The binder covers a mixed surface on its target, a PadR family transcriptional regulator: helices that present aromatic and aliphatic side chains, an acidic loop, and a pair of arginines. It is an antibody Fv, with a heavy chain (HC) and a light chain (LC).

Target sequence: MDDLTGLQRDLLFAVAGQDDPHYLAIKQDLQAYYEKAIYNGHDREFRTRRLFPNLDTLIEKELVERERRGQDMDRYHVTDEGYRVIDERHAWERERVDR

Starting design: VH: DVQLQESGPSLVKPSQTLSLTCSVTGDSITFSKSSWIRKFPGNRLEYMGYVYYNGHDNYNPSLKSRISITRDTSKNQYYLDLNSVTTEDTATYYCANSRSKYWGQGTLVTVSA VL: DIVLTQSPATLSVTPGNSVSLSCRASQSVLDDLHWYQQKSHESPRLLIKAASTRLSGIPSRFSGSGSGTDFTLSINSVETEDFGMYFCQQSFGGQYTFGGGTKLEIK

The predicted pose of the binder on its target:
């Protein structure tokens, strides 16, 4: 029905694909991704303005952890549960698309 | 134990395409950055670019018209194609992933007539 | 491009003494500054990530400090296996760049 975690999924992958990124690195990665994706300008801007509430949600769900380093240098990493969620999604996609 | 290994020709003629393969064992490349880095004579390192699962890619602007990095996740391999090479492309080529934590051994490619 | 300027270009040291290697960025990279070691005929080896985080297996005599534009790699009591090239690399901008390197050599 829905990609209930569209932005949350994208955010989880952005953290997983980088080495303990800070929020600017996460934001830049997603901005580059959304520039390549087919979204209208409104949807693209809306998604990027909602990054941090959705990052907080991933932390509340224990899929991402925050390492306090001070100010805007805090680092984020995916938890074991977060990787389990990624692997389940990856296994589902692999079954449908032979790559 | 993650290992990367480059393979491909050690000699390429000017104007040809330099094609290299990075074979990865011990981890899946699916959610890692797939990077290529080269070291010129004189110890200068250049980050060539990377691609990642979410469609994010980043190529060095000086190479953007000539470079392509592609992946085959079923073989756990990724590839560098550098078109229209010149003698200035002579370098040791490294593949690297996971934030450049893991590097291959490097392969010297000489571009010479 | 963010330019990383490493100094000195060459640093001669007697084993047992301590040294500091400098890397200066042309604009702030926060703490997205990483240090690599490359010995002759070897691949680069990541020592320090995110300015100050030493990787597992890296001897405690290596430490990193700094943020923004000025960064330092310190080696306390240099050992003979430490000689070689040292590079800084930034991952803050959309274009990752390396410094020109510092050669650490025996005095």

Nothing here is measured; every structure and every effect on binding is a prediction. Numbering is sequential along each chain, and residues without an HC or LC label belong to the target.

## Candidate 1: HC 54 and 99

What do tyrosine in place of HC Asn54 and lysine in place of HC Arg99 do for binding?

Prediction: Nothing. HC Asn54 rests against Tyr33, while the larger tyrosine also reaches Asp10, Phe13 and Leu30. HC Arg99 only grazes Asp19, while lysine lies against both Gln18 and Asp19. The added contact brings no evident benefit, so we keep the starting design.

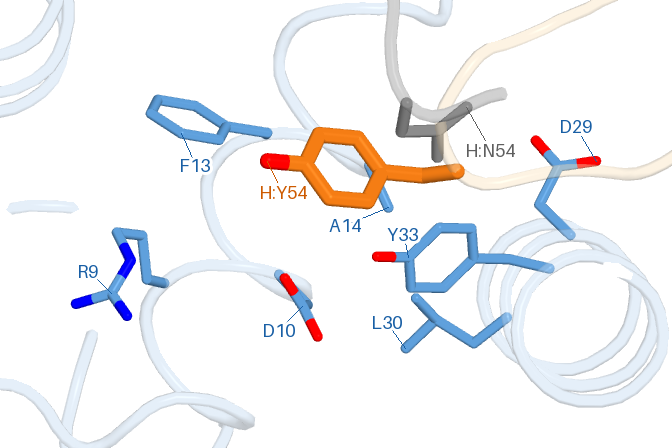
Tyrosine in place of HC Asn54 near Asp10, Phe13, Leu30 and Tyr33, with the old side chain gray, the new one orange and target residues blue. The close-ups each come from a single predicted structure, whose polar contacts are dashed; the description keeps to bonds found in a majority of the models.

## Candidate 2: HC 31, 33 and 55

How does binding look with leucine in place of HC Phe31, asparagine in place of HC Lys33 and lysine in place of HC Gly55?

Prediction: Poor; binding deteriorates. HC Phe31 sits against helical Phe13, Ile86 and His90, HC Lys33 brushes Gly17 and Gln18, and the HC Gly55 backbone hydrogen-bonds to Lys36. Losing the aromatic ring or glycine's flexibility could hurt, but the variant cannot be placed reliably.

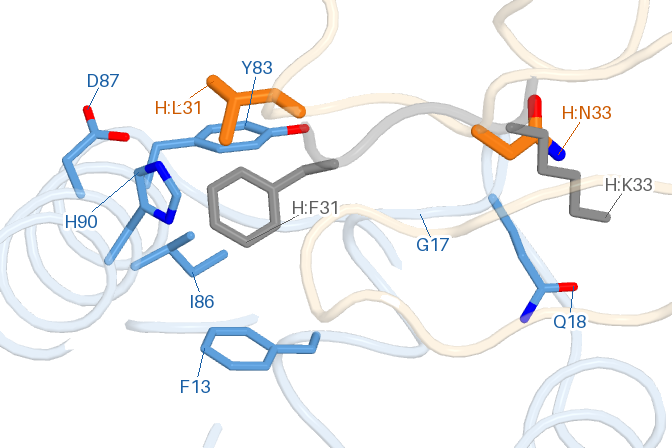
Leucine in place of HC Phe31 and asparagine in place of HC Lys33, near Phe13, Gln18, Ile86 and His90.

## Candidate 3: HC 33, 52 and 99

Up, down or flat: binding with arginine in place of HC Lys33, isoleucine in place of HC Tyr52 and methionine in place of HC Arg99?

Prediction: Flat. The two original basic residues hardly meet the target, which may explain their tolerance. Isoleucine cannot reproduce the hydrogen bond from HC Tyr52 to the Phe13 backbone, though its own contacts are uncertain. The starting design stands.

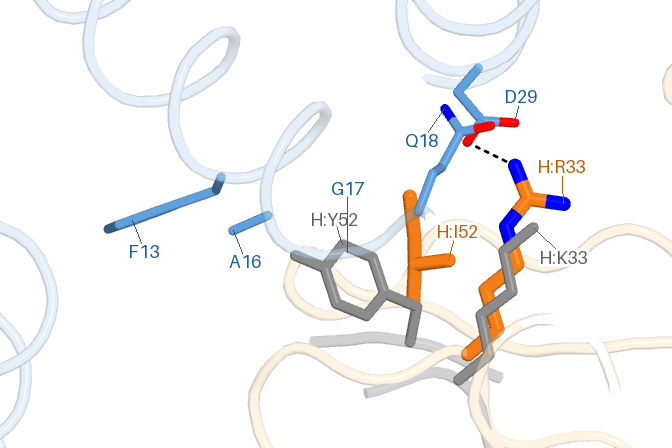
Arginine in place of HC Lys33 and isoleucine in place of HC Tyr52, near Phe13, Gly17, Gln18 and Asp29.

## Candidate 4: HC 53

Is it true that phenylalanine in place of HC Tyr53 would leave binding unaffected?

Prediction: Yes, essentially unaffected. This CDR-H2 tyrosine leans on Phe13. Phenylalanine keeps the ring and might do likewise, although no dependable structure shows it. Tyrosine stays.

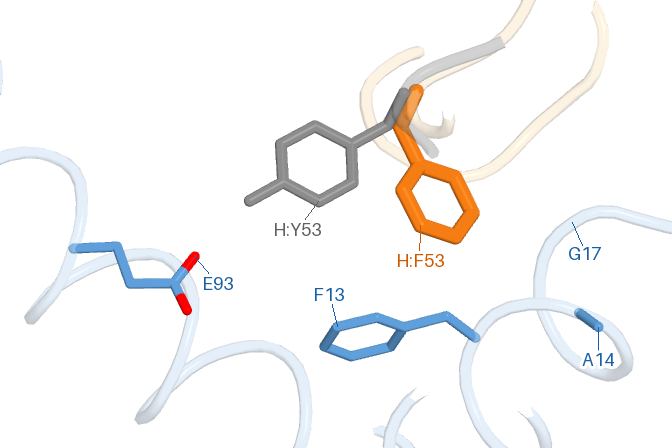
Phenylalanine in place of HC Tyr53, near Phe13, Ala14 and Gly17.

## Candidate 5: LC 31 and 49

Are glutamate in place of LC Asp31 and leucine in place of LC Lys49 tolerated without loss of affinity?

Prediction: No, affinity falls. LC Asp31 in CDR-L1 forms salt bridges with Arg69 and Arg75, and framework LC Lys49 does so with Asp19 and Asp20. The new arrangement is unresolved; glutamate's extra length or leucine's lack of charge could be responsible.

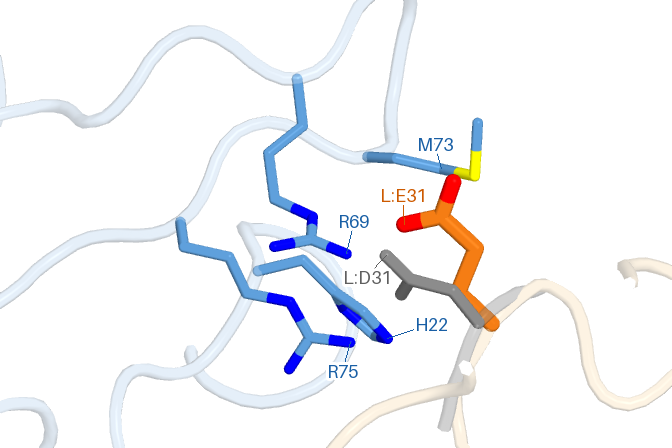
Glutamate in place of LC Asp31, overlaid on the earlier design's pose near Arg69, Met73 and Arg75.

## Candidate 6: HC 55 and LC 32

Aspartate in place of HC Gly55 and lysine in place of LC Asp32: keep or toss?

Prediction: Toss; binding worsens. HC Gly55 offers its backbone to Lys36, while LC Asp32 hydrogen-bonds to His22 and pairs with Arg75. Lysine might repel that arginine, but with two substitutions and no trustworthy geometry, we cannot assign blame.

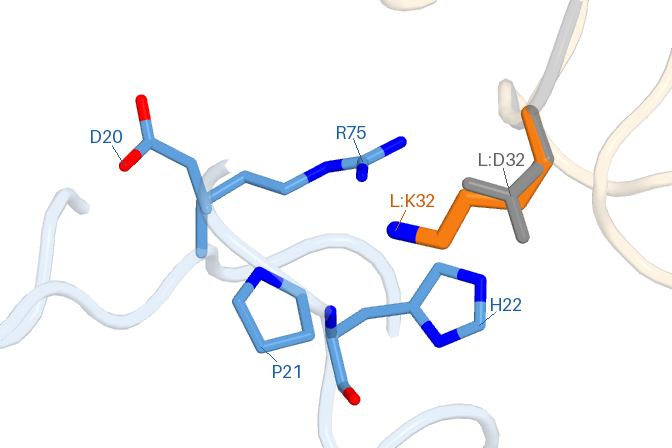
Lysine in place of LC Asp32, overlaid on the earlier design's pose near Asp20, His22 and Arg75.

## Candidate 7: HC 57, LC 32 and LC 92

Which word describes the binding consequence of threonine in place of HC Asp57, serine in place of LC Asp32 and tyrosine in place of LC Phe92?

Prediction: Improvement, and a large one. HC Thr57 gives up a salt bridge to Lys36, LC Ser32 trades His22 and Arg75 for a hydrogen bond to Asp20, and LC Tyr92 keeps Leu24 but leaves His22. Elsewhere, LC Lys49 loses its salt bridges, while new hydrogen bonds join HC Phe31 to Gly17, HC Tyr50 to Asp29 and HC Tyr52 to Ala14.

Removing a negative charge near Asp20 may let the interface settle differently, though no single substitution can take the credit. All three enter the best design so far.

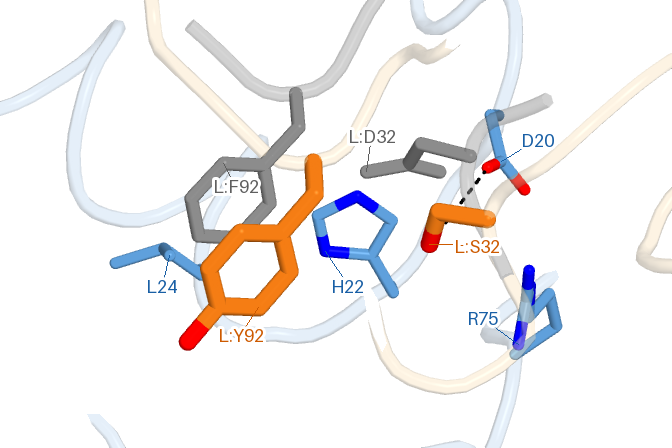
Serine in place of LC Asp32 and tyrosine in place of LC Phe92, near Asp20, His22, Leu24 and Arg75.

## Candidate 8: HC 30 and LC 32

How do serine in place of HC Thr30 and glycine in place of LC Ser32 look for binding?

Prediction: Poor; binding weakens. Either residue at HC 30 just skims His90. Glycine lacks the hydroxyl that bonds to Asp20, and HC Phe31 also loses contact with Phe13. Either loss may contribute.

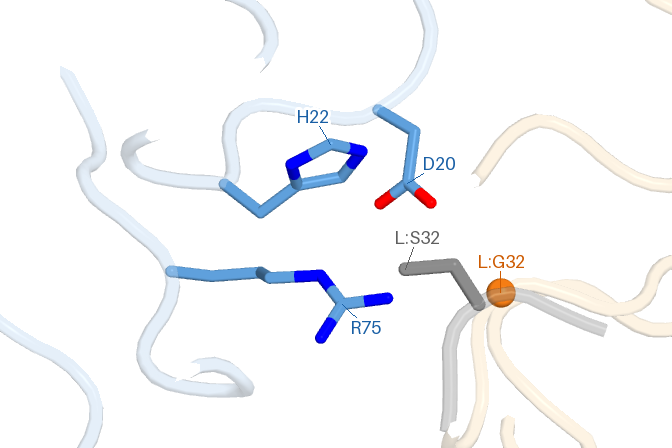
Glycine in place of LC Ser32, near Asp20, His22 and Arg75.

## Candidate 9: LC 32

Does binding go up, go down or stay flat with tyrosine in place of LC Ser32?

Prediction: Down. Tyrosine touches His22, Leu24, Met73 and Arg75 and hydrogen-bonds to the Asp72 backbone. Yet the bond to Asp20 disappears, as does the packing of LC Ser91 against it. A small hydrogen-bond donor seems to suit this spot better than bulk, so serine stays.

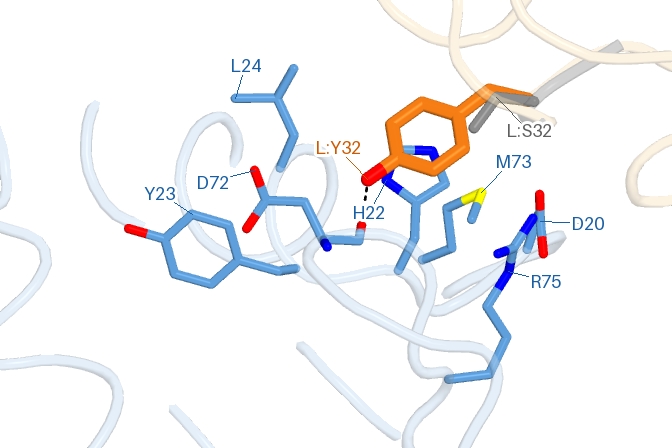
Tyrosine in place of LC Ser32, near Asp20, His22, Leu24, Asp72, Met73 and Arg75.

## Candidate 10: HC 50 and LC 31

Is it true that histidine in place of HC Tyr50 and tyrosine in place of LC Asp31 would leave binding unaffected?

Prediction: No, binding would drop sharply. Histidine may be too short to keep the hydrogen bond to Asp29, and neutral tyrosine cannot form salt bridges with Arg69 and Arg75. Without a credible model of the complex, both explanations remain inferences.

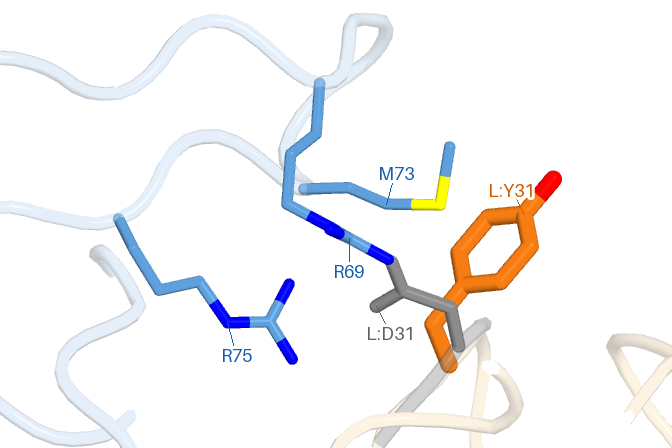
Tyrosine in place of LC Asp31, overlaid on the earlier design's pose near Arg69, Met73 and Arg75.

## Candidate 11: LC 30

Is aspartate in place of LC Leu30 tolerated without loss of affinity?

Prediction: No, much affinity is lost. In the best design so far, this leucine nestles against Asp72 and Met73. Where aspartate settles is unclear, but it plausibly sacrifices hydrophobic contact with Met73 and repels Asp72.

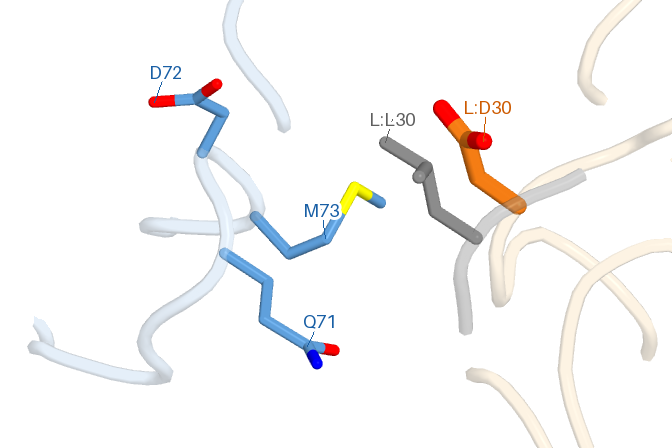
Aspartate in place of LC Leu30, near Gln71, Asp72 and Met73.

## Candidate 12: HC 52

Phenylalanine in place of HC Tyr52: keep or toss?

Prediction: Keep; binding improves. Hydrogen bonds to the backbone of Phe13, Ala14 and Gly17 vanish, but the ring still lies against Ala14, Gly17 and Asp29. HC Tyr50 gains packing against Asp29, and HC His56 gains a hydrogen bond to it. Perhaps burying the hydroxyl costs more than its bonds repay. This becomes the best design so far.

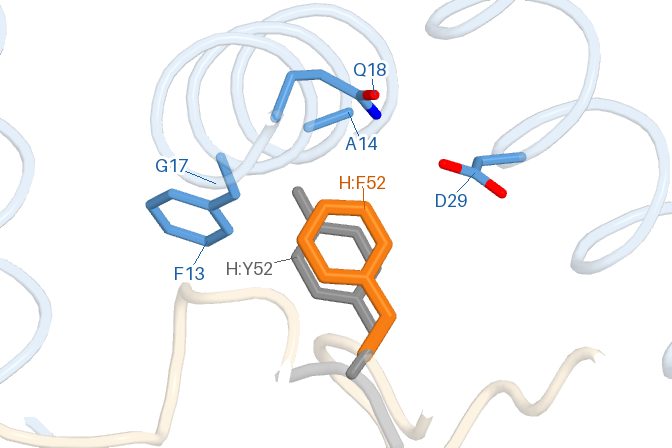
Phenylalanine in place of HC Tyr52, near Phe13, Ala14, Gly17 and Asp29.

## Candidate 13: HC 32 and 54

What is the binding consequence of glycine in place of HC Ser32 and aspartate in place of HC Asn54?

Prediction: None. HC 32 still only grazes Gly17, and aspartate, similar in shape to asparagine, still rests on Tyr33. Neither substitution is carried forward.

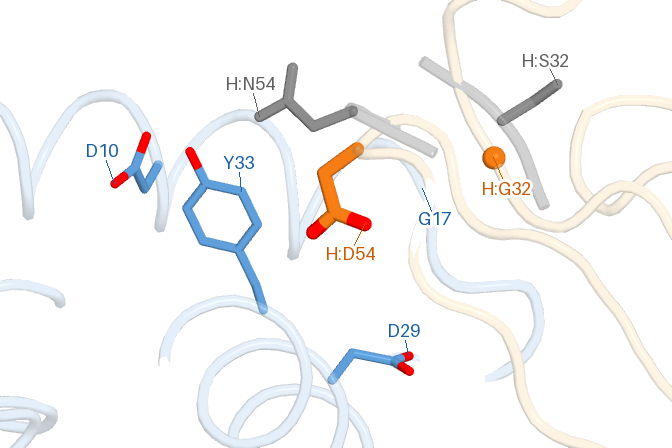
Aspartate in place of HC Asn54 and glycine in place of HC Ser32, near Gly17 and Tyr33.

## Candidate 14: HC 98 and 99

How do leucine in place of HC Ser98 and lysine in place of HC Arg99 look for binding?

Prediction: Promising; binding improves. In CDR-H3, leucine keeps contact with Asp19 but drops serine's hydrogen bond to the Gly17 backbone. Where arginine merely brushes Ala16 and Tyr83, lysine hydrogen-bonds to the Ala16 backbone and to Tyr83, and lies along Gln18 and Asp19. Elsewhere, HC Thr30 gains a hydrogen bond to His90, and LC His34 loses one to Asp20.

The same lysine appears in candidate 1 without a net gain, so its value may depend on context. Both substitutions join the best design so far.

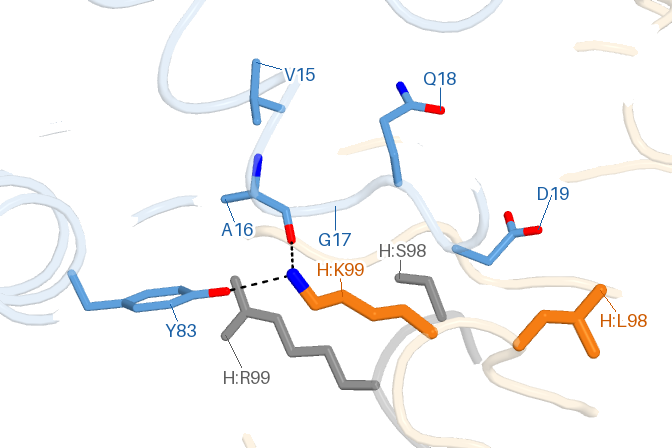
Leucine in place of HC Ser98 and lysine in place of HC Arg99, near Ala16, Gln18, Asp19 and Tyr83.

## Candidate 15: HC 33, LC 31 and LC 52

Up, down or flat: binding with tyrosine in place of HC Lys33, isoleucine in place of LC Asp31 and asparagine in place of LC Ser52?

Prediction: Far down. HC Lys33 now hydrogen-bonds to Gln18 and pairs with Asp29, LC Asp31 holds both arginines, and LC Ser52 has no stable contact. The variant's placement is uncertain, but removing two complementary charges is a likely cause.

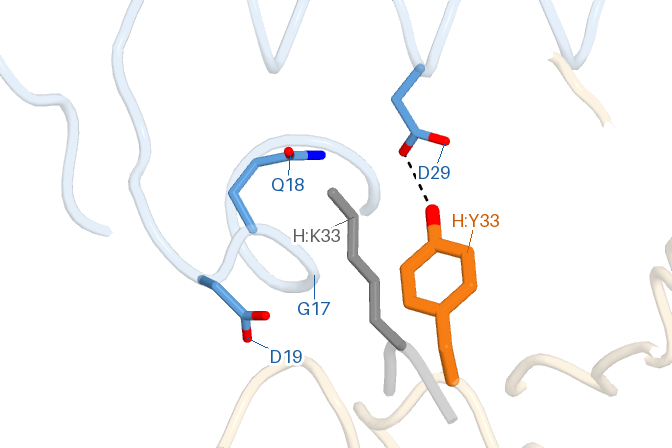
Tyrosine in place of HC Lys33, near Gln18 and Asp29.

## Candidate 16: HC 31 and 98

Is it true that tryptophan in place of HC Phe31 and histidine in place of HC Leu98 would leave binding unaffected?

Prediction: No, binding would drop. Tryptophan retains Phe13, Ile86 and His90, but histidine loses leucine's contact with Asp19. HC Thr30 loses its bond to His90, and HC Lys99 exchanges its bond to Ala16 for others to Gln18 and Asp19. Either substitution may be unsettling its neighbours, and neither is kept.

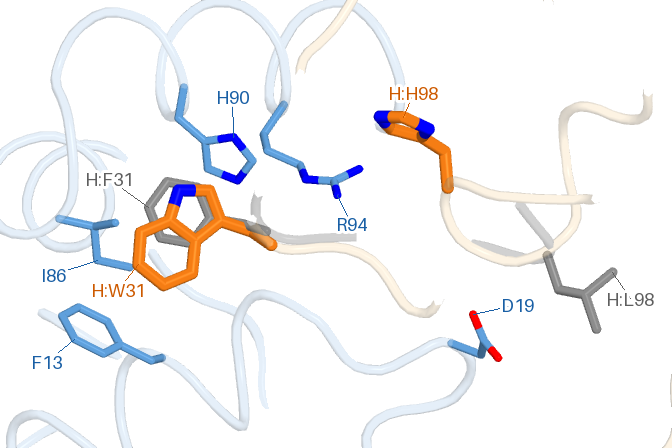
Tryptophan in place of HC Phe31 and histidine in place of HC Leu98, near Phe13, Asp19, Ile86 and His90.

## What does this target want?

The best design overall is candidate 14, predicted to bind far better than the start. It carries HC Phe52, Thr57, Leu98 and Lys99 on the heavy chain, and LC Ser32 and LC Tyr92 on the light.

Final design: VH: DVQLQESGPSLVKPSQTLSLTCSVTGDSITFSKSSWIRKFPGNRLEYMGYVFYNGHTNYNPSLKSRISITRDTSKNQYYLDLNSVTTEDTATYYCANLKSKYWGQGTLVTVSA VL: DIVLTQSPATLSVTPGNSVSLSCRASQSVLDSLHWYQQKSHESPRLLIKAASTRLSGIPSRFSGSGSGTDFTLSINSVETEDFGMYFCQQSYGGQYTFGGGTKLEIK

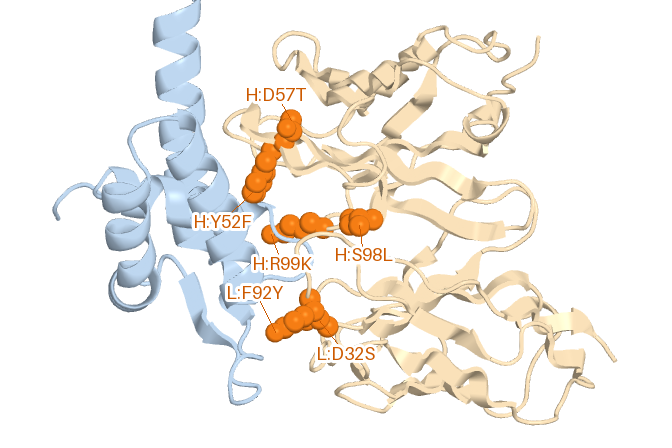
The final complex, with the target pale blue, the binder pale orange and side chains that differ from the start as orange spheres.

Along the helices, the predictions favor aromatic rings: HC Phe31 against Phe13, Ile86 and His90, either tyrosine or phenylalanine at HC 53, and phenylalanine over tyrosine at HC 52. Around Asp29, the favored design supplies polar partners in HC Lys33, HC Tyr50 and HC His56. At the acidic loop, the predictions favor HC Leu98 together with HC Lys99, and a small hydroxyl-bearing side chain at LC 32. Near Met73 and the two arginines, they favor hydrophobic LC Leu30 and negatively charged LC Asp31.

The clearest things to avoid are aspartate at LC 30 and tyrosine at LC 32, each of which weakens predicted binding alone. Every candidate that replaces LC Asp31 or HC Gly55 also fares worse, though always alongside other substitutions. Throughout, the predictions appear to favor suitable size and charge over simply touching more of the target.